Researcher: The target is a bacterial ArsR family transcriptional regulator.

Target sequence: MNDQCCQIFHALGDKTRLKILELLKEKEICVTDICTHFDMTQPSISHHLDILKRAGLVSSEKRGREVYYTFKKDILVECCGKQFSVFDLALKPK

Starting binder: SPIYEAMARQFLLTALGLRIAGHKRAEKLVNKGKDMVEREKKEGTPESRAIVKAFSAAIREFEQ

Predicted structure:
């Protein structure tokens, strides 16, 4: 598993970050709107978004007074797809 | 067992990542994992119990 994939799995290893990605799977969303789905402060949500961004799982763009986040699905599919092949082969019936 | 715990966590995150990204193979992996756990429950050895425990813990960690 390469360094990018290791960073991706570290970033996925949190329930809040998994939920953030689920919110982003259909459309880009600004940080303010993301925060409405959590009982957490905006600085706390921004911390999670930074972890996802450093892993390459999301990108951000400032639009006026808001920062919008986009899910980089292809990055996640590539990393998890490689790992899927490992598990698919390893779990064949005996 | 730290090895089984690491493997179970990685397996679950792989399945969840594929599901979140909308990849159709996510459910295949979930079903394979469920089938494997059920087989290990029938074995009843110390190793099989460690495997089942590791997967149960991983599921509890990420249950929504």
């Amino acid at each position: 598993m390469n360094d990018q994939c290791c960073q991706i799995f570290h970033a996925l290893g949190d329930k809040t970050r998994l939920k953030i990605l689920e919110l982003l799977k259909e459309k880009e969303i600004c940080v303010t709107d993301i925060c409405t789905h959590f009982d957490m402060t905006q600085p706390s949500i921004s911390h999670h978004l930074d972890i996802l961004k450093r892993a390459g799982l999301v990108s951000s763009e400032k639009r006026g007074r808001e920062v919008y986040y986009t899910f980089k699905k292809d990055i996640l599919v590539e990393c998890c797809g490689k790992q899927f092949s490992v598990f698919d082969l390893a779990l064949k019936p005996k | 067992s730290p090895i089984y715990e690491a493997m179970a966590r990685q397996f679950l995150l792989t399945a969840l990542g594929l599901r979140i990204a909308g990849h159709k193979r996510a459910e295949k992996l979930v079903n394979k994992g469920k089938d494997m756990v059920e087989r290990e429950k029938k074995e009843g050895t110390p190793e099989s119990r460690a495997i089942v425990k590791a997967f149960s813990a991983a599921i509890r960690e990420f249950e929504q």

Modeller: All structures and binding changes here are computed, and none is confirmed by measurement.

Researcher: Binder L29, in helix 2, rests against target F84. True or false: L29A would favor binding.

Modeller: False; it is predicted to disfavor binding strongly. No reliable pose emerges, probably because alanine is too short to cover that aromatic ring.

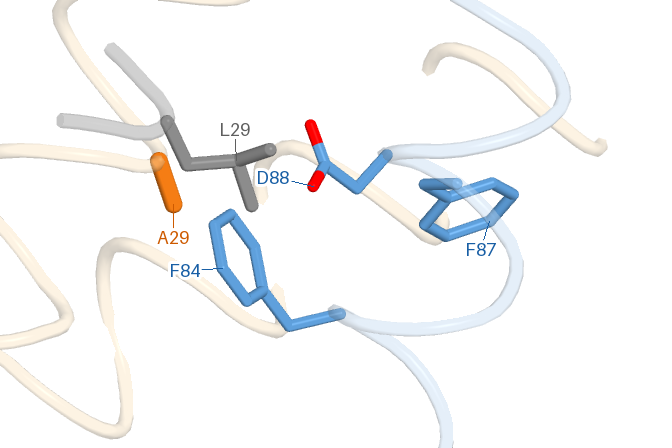
L29A beside target F84, F87 and D88, with the old side chain gray, the new orange and target residues blue. In every panel, a dashed line is a polar contact in that particular model; the description keeps to bonds found in a majority of the models.

Researcher: Binder R25, in helix 2, also meets target F84. With R25K, should we expect improvement?

Modeller: Yes, improvement is expected, and we keep it. Lysine retains F84, while binder I20, L29 and K32 gain target L76, F87 and L91, respectively. Binder R9 loses its hydrogen bond to target G13. The slimmer side chain may let the helices settle differently.

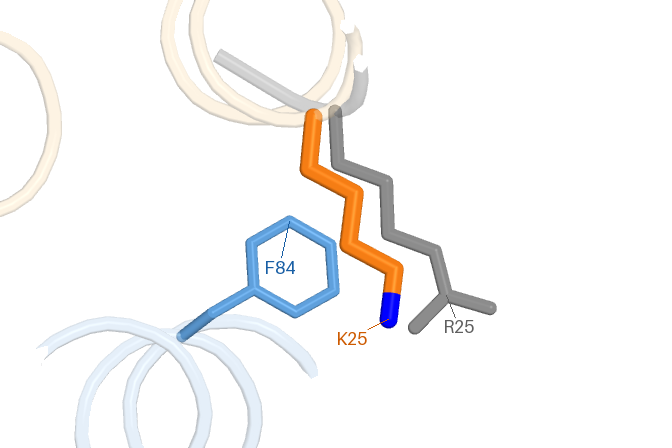
R25K beside target F84.

Researcher: In binder helix 1, M7 grazes target F87, and F11 contacts F87 and L91. True or false: M7N/F11D would outperform the best design so far.

Modeller: False, it is predicted to underperform badly, with no dependable placement. Polar groups probably suit this oily patch poorly, though the replacements' effects cannot be separated.

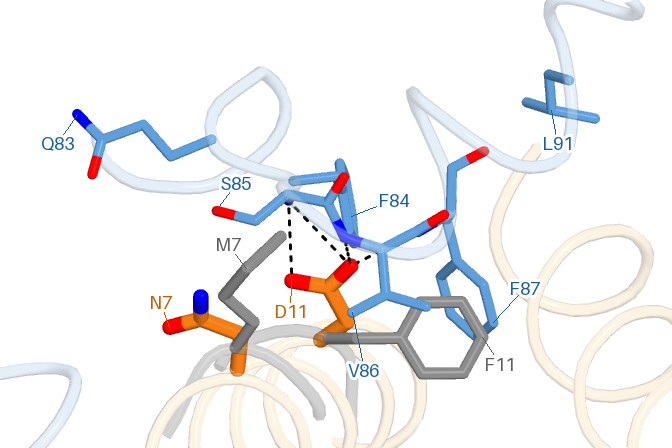
M7N/F11D near target F84, F87 and L91.

Researcher: Binder L16, in helix 1, just brushes target L18. Could L16R cost some grip?

Modeller: Yes, the predicted grip loosens sharply. Arginine actually makes fuller contact with target L18, so the contacts don't explain the decline.

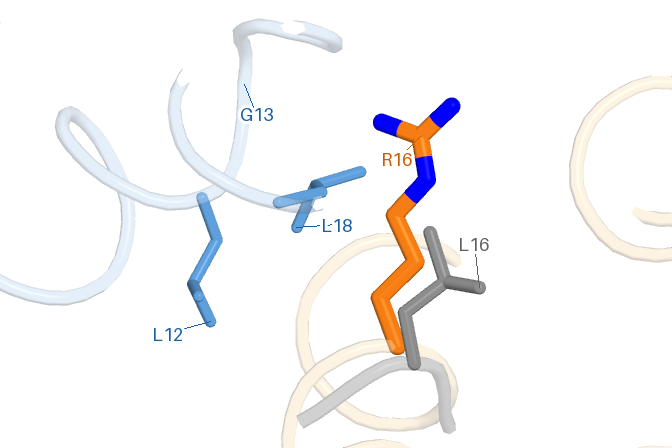
L16R near target L12, G13 and L18.

Researcher: Binder K28, in helix 2, lies against target F84. True or false: K28L would favor binding.

Modeller: False; predicted binding is about unchanged, so lysine stays. Leucine still meets F84, though binder K32 loses target L91. The charge at 28 seems dispensable.

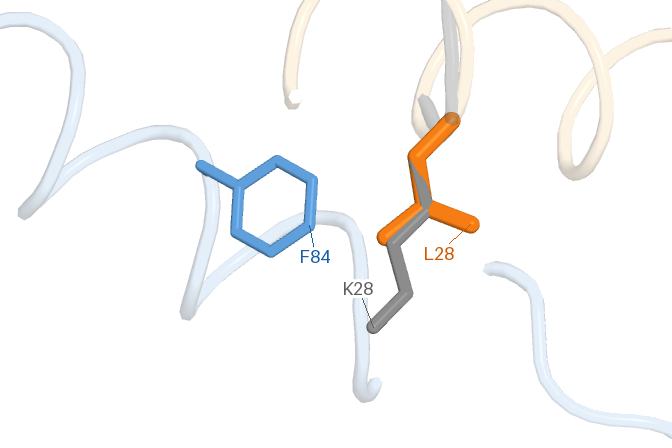
K28L beside target F84.

Researcher: Binder A21, ending helix 1, lightly touches target K73, L76 and V77. Should we expect A21E to help?

Modeller: No, expect a steep decline, with the pose left uncertain. Despite the nearby lysine, glutamate probably crowds a charge against two hydrophobic residues.

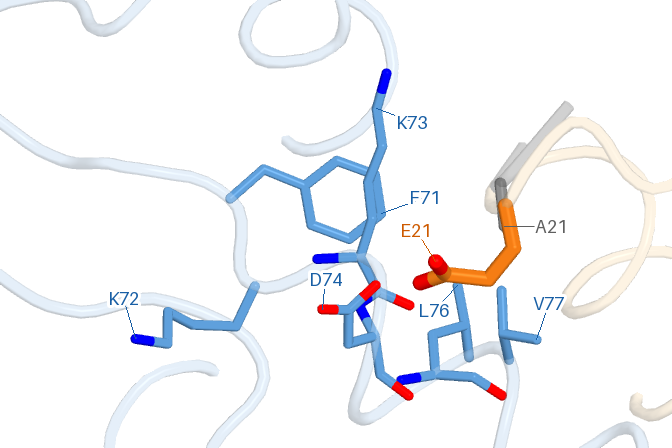
A21E, overlaid on the earlier pose, near target K73, L76 and V77.

Researcher: Binder R39, in helix 2, hydrogen-bonds to the backbone of target L91 and K92 and leans on P93. True or false: R39D would outperform the best design so far.

Modeller: False, it should fall far behind in predicted binding. Aspartate makes no lasting target contact. It is short and cannot donate hydrogen bonds to backbone carbonyls as arginine can, which likely matters here.

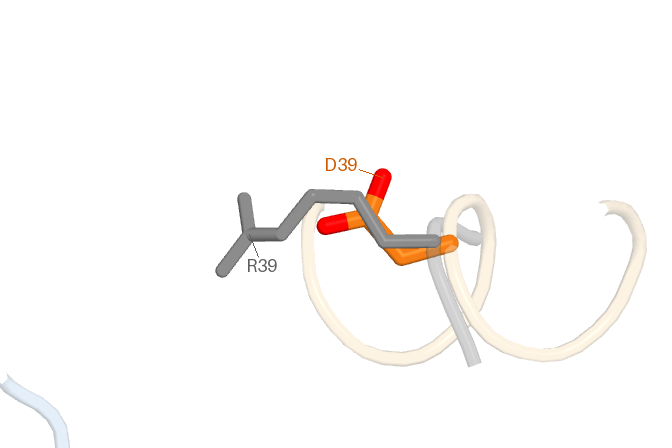
R39D, with the old binder overlaid on the new pose and no target residue close enough to draw.

Researcher: Binder K25 contacts target F84, and F55, in helix 3, skims target L91. Could K25R/F55N cost some grip?

Modeller: Yes, the modelled grip loosens greatly, and no clear pose remains. The starting design accommodates R25, so I suspect that losing the F55 ring disturbs the binder's core, but that replacement isn't isolated.

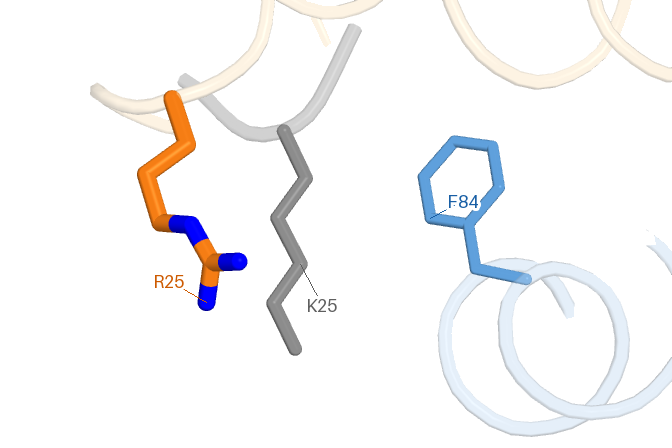
The K25R replacement beside target F84.

Researcher: Binder G33, midway along helix 2, sits at the edge of target L91. True or false: G33P would favor binding.

Modeller: False; it heavily disfavors predicted binding. Proline has no stable target contact, and binder K28 and L29 lose target F84 and F87, respectively, despite some gains elsewhere. Proline probably distorts the helix.

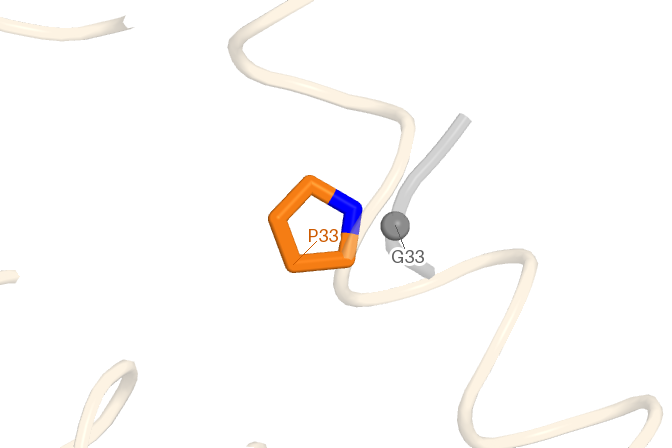
G33P, with the old binder overlaid on the new pose and no target residue within drawing range.

Researcher: Binder L16 brushes target L18, binder L18 contacts target C80 and F84, and binder E43, in helix 2, has no regular partner. Should L16R/L18F/E43R bring improvement?

Modeller: Yes, improvement is expected, and all three carry forward. Binder R16 meets target L18, F18 adds target G81, and R43 sits near the like charge of target K94. Binder H23 also gains target V77. The larger ring may fill space better, but no replacement can claim the credit, and L16R alone fares badly.

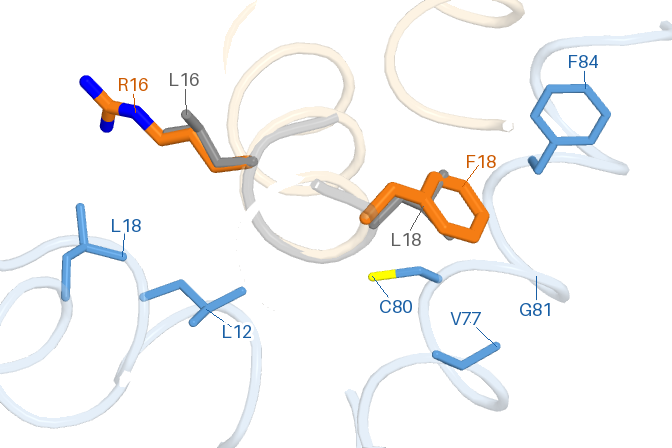
L16R/L18F near target L18, C80, G81 and F84.

Researcher: Binder K28 still lies against target F84. True or false: K28Q would outperform the best design so far.

Modeller: False, the two are predicted to tie, so K28 remains. Glutamine keeps that contact, again suggesting a tolerant position.

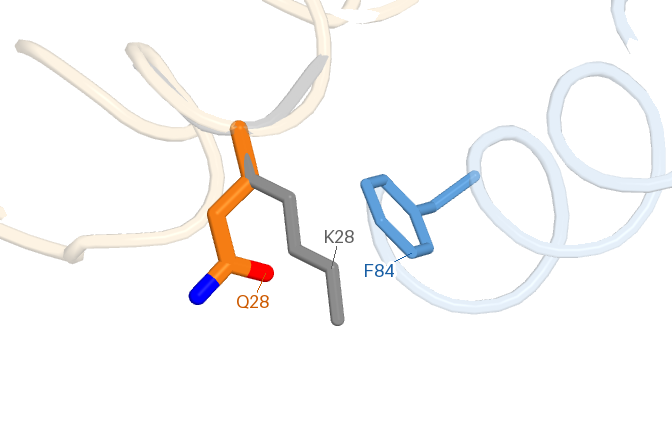
K28Q beside target F84.

Researcher: Binder T14, in helix 1, touches target C80 and Q83. Could T14W cost some grip?

Modeller: Yes, the predicted grip weakens drastically, leaving no trustworthy pose. Tryptophan is probably too bulky with its neighbors unchanged.

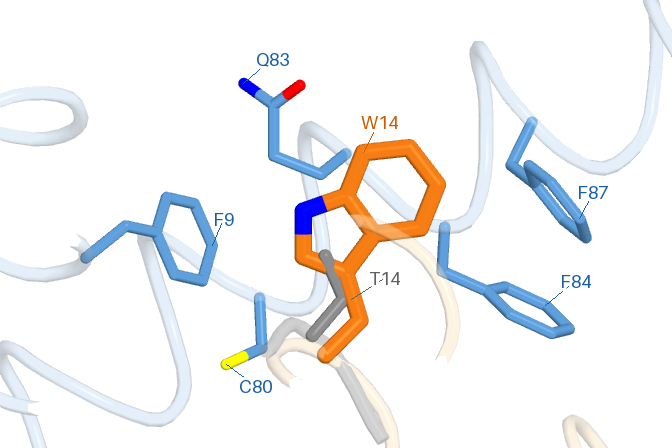
T14W among target F9, C80, Q83, F84 and F87.

Researcher: Besides those T14 contacts, binder G17 grazes target L12, L76 and C80, while binder F18 meets C80, G81 and F84. True or false: T14W/G17W/F18L would favor binding.

Modeller: False; predicted binding stays about level, so none is kept. The pose shifts: W14 adds target F9, F84 and F87, W17 meets F9 and L12, and binder L18 covers L76, V77 and C80. The rearrangement apparently accommodates W14, but binder Q10 and F11 lose contacts, perhaps offsetting the gains.

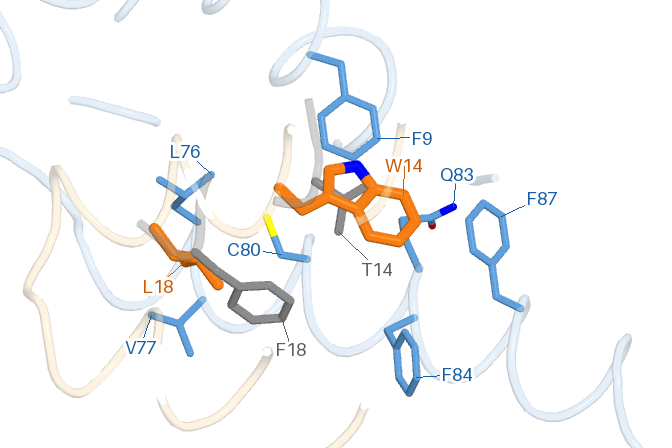
T14W and F18L near target F9, V77, C80 and F84.

Researcher: Binder T14 touches target C80 and Q83, binder K32 contacts target F84 and forms a salt bridge with D88, and binder G33 skims target L91. Should we expect T14Y/K32L/G33W to help?

Modeller: No, expect a large decline, without a credible pose. Large rings at two small positions may crowd the interface, though individual effects are unresolved.

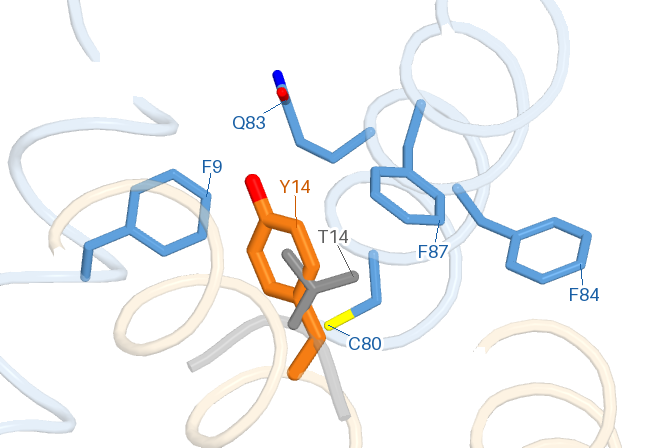
T14Y among target F9, C80, Q83, F84 and F87.

Researcher: Binder F18 covers target C80, G81 and F84, and binder K32 meets target F84 and D88. True or false: F18I/K32W would outperform the best design so far.

Modeller: False, it is predicted to do much worse, and its placement is uncertain. Branched isoleucine or bulky tryptophan could fit poorly around F84; either might be responsible.

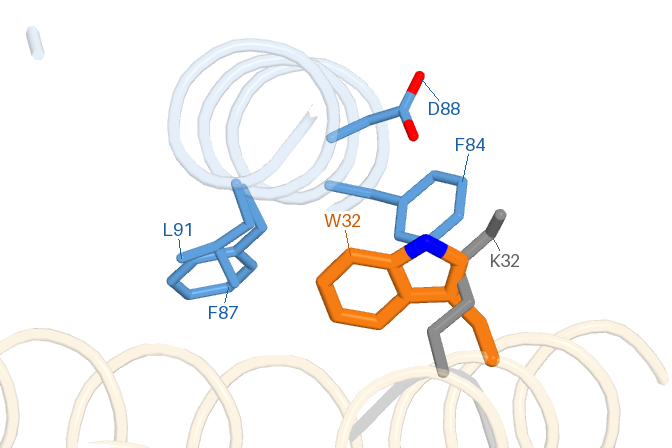
K32W near target F84, F87, D88 and L91.

Researcher: Binder I20, in helix 1, contacts target L18, L21 and F71, while binder L29 contacts target F84 and F87. Could I20V/L29F cost some grip?

Modeller: No, the predicted grip tightens, and both are kept. V20 trades target L18 for E22, and F29 retains both phenylalanines. Binder R16 gains a hydrogen bond to the target L12 backbone, and F55 reaches target F87. Aromatic packing and a closer fit at 20 may both contribute.

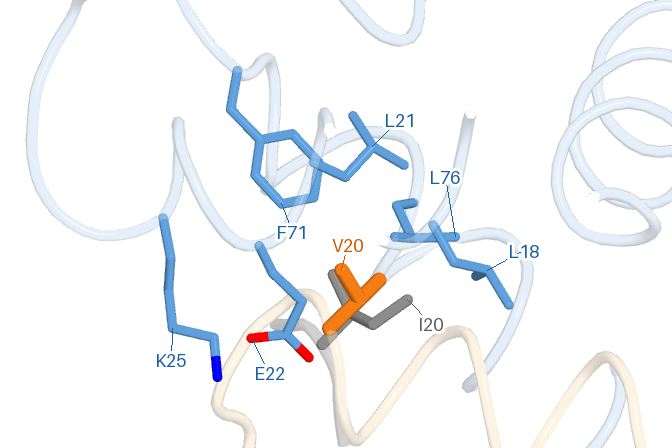
I20V near target L18, L21, E22 and F71.

Researcher: Binder K25 and K32 both touch target F84, with K32 also pairing with D88. True or false: K25R/K32L would favor binding.

Modeller: False; predicted binding hardly changes, so both lysines stay. R25 keeps target F84, while L32 gives up the salt bridge and contacts target F84, F87, L91 and K92. The extra packing may compensate for the lost charge pair.

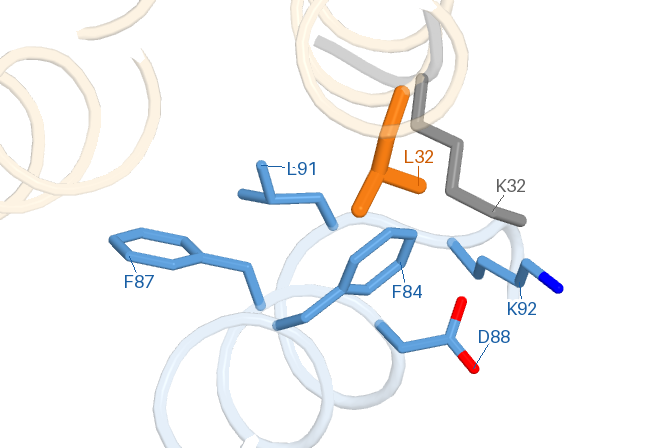
K32L near target F84, F87, D88, L91 and K92.

Researcher: Which design is best overall?

Modeller: L16R/L18F/I20V/R25K/L29F/E43R, predicted to bind far better than the start, with a confidently modelled interface.

Its sequence: SPIYEAMARQFLLTARGFRVAGHKKAEKFVNKGKDMVEREKKRGTPESRAIVKAFSAAIREFEQ

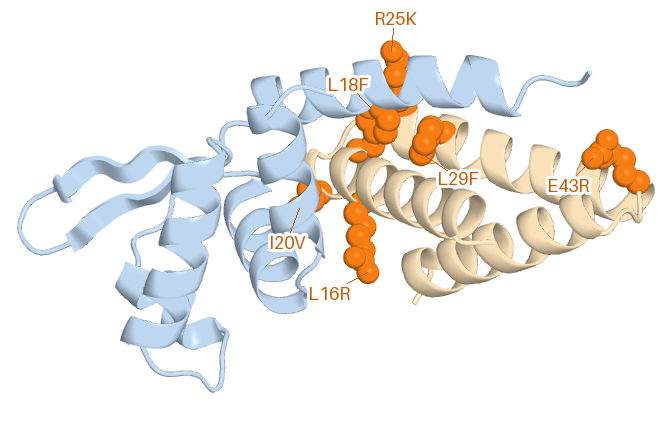
The final complex, with the target pale blue, the binder pale orange and side chains differing from the start as orange spheres.

Researcher: What does this target want from a binder?

Modeller: The predictions favor hydrophobic coverage of target C80, F84, F87 and L91, supplied by binder F11, F18, F29, M36 and F55. Binder L13 covers target F9 and L12, and V20 fits against target L21 and F71. Around these, they favor lysine at binder 25, arginine at 39 reaching the target backbone, and compact residues at 14 and 21. Binder 28 tolerates leucine or glutamine, and the salt bridge from 32 appears exchangeable for packing. R16 fares well only alongside other replacements.

They disfavor shrinking binder 29 to alanine, acidic residues at 21 or 39, proline at 33, and combinations that make 11 or 55 polar. A large ring at 14 is tolerated only with neighboring changes, and even then brings no predicted gain.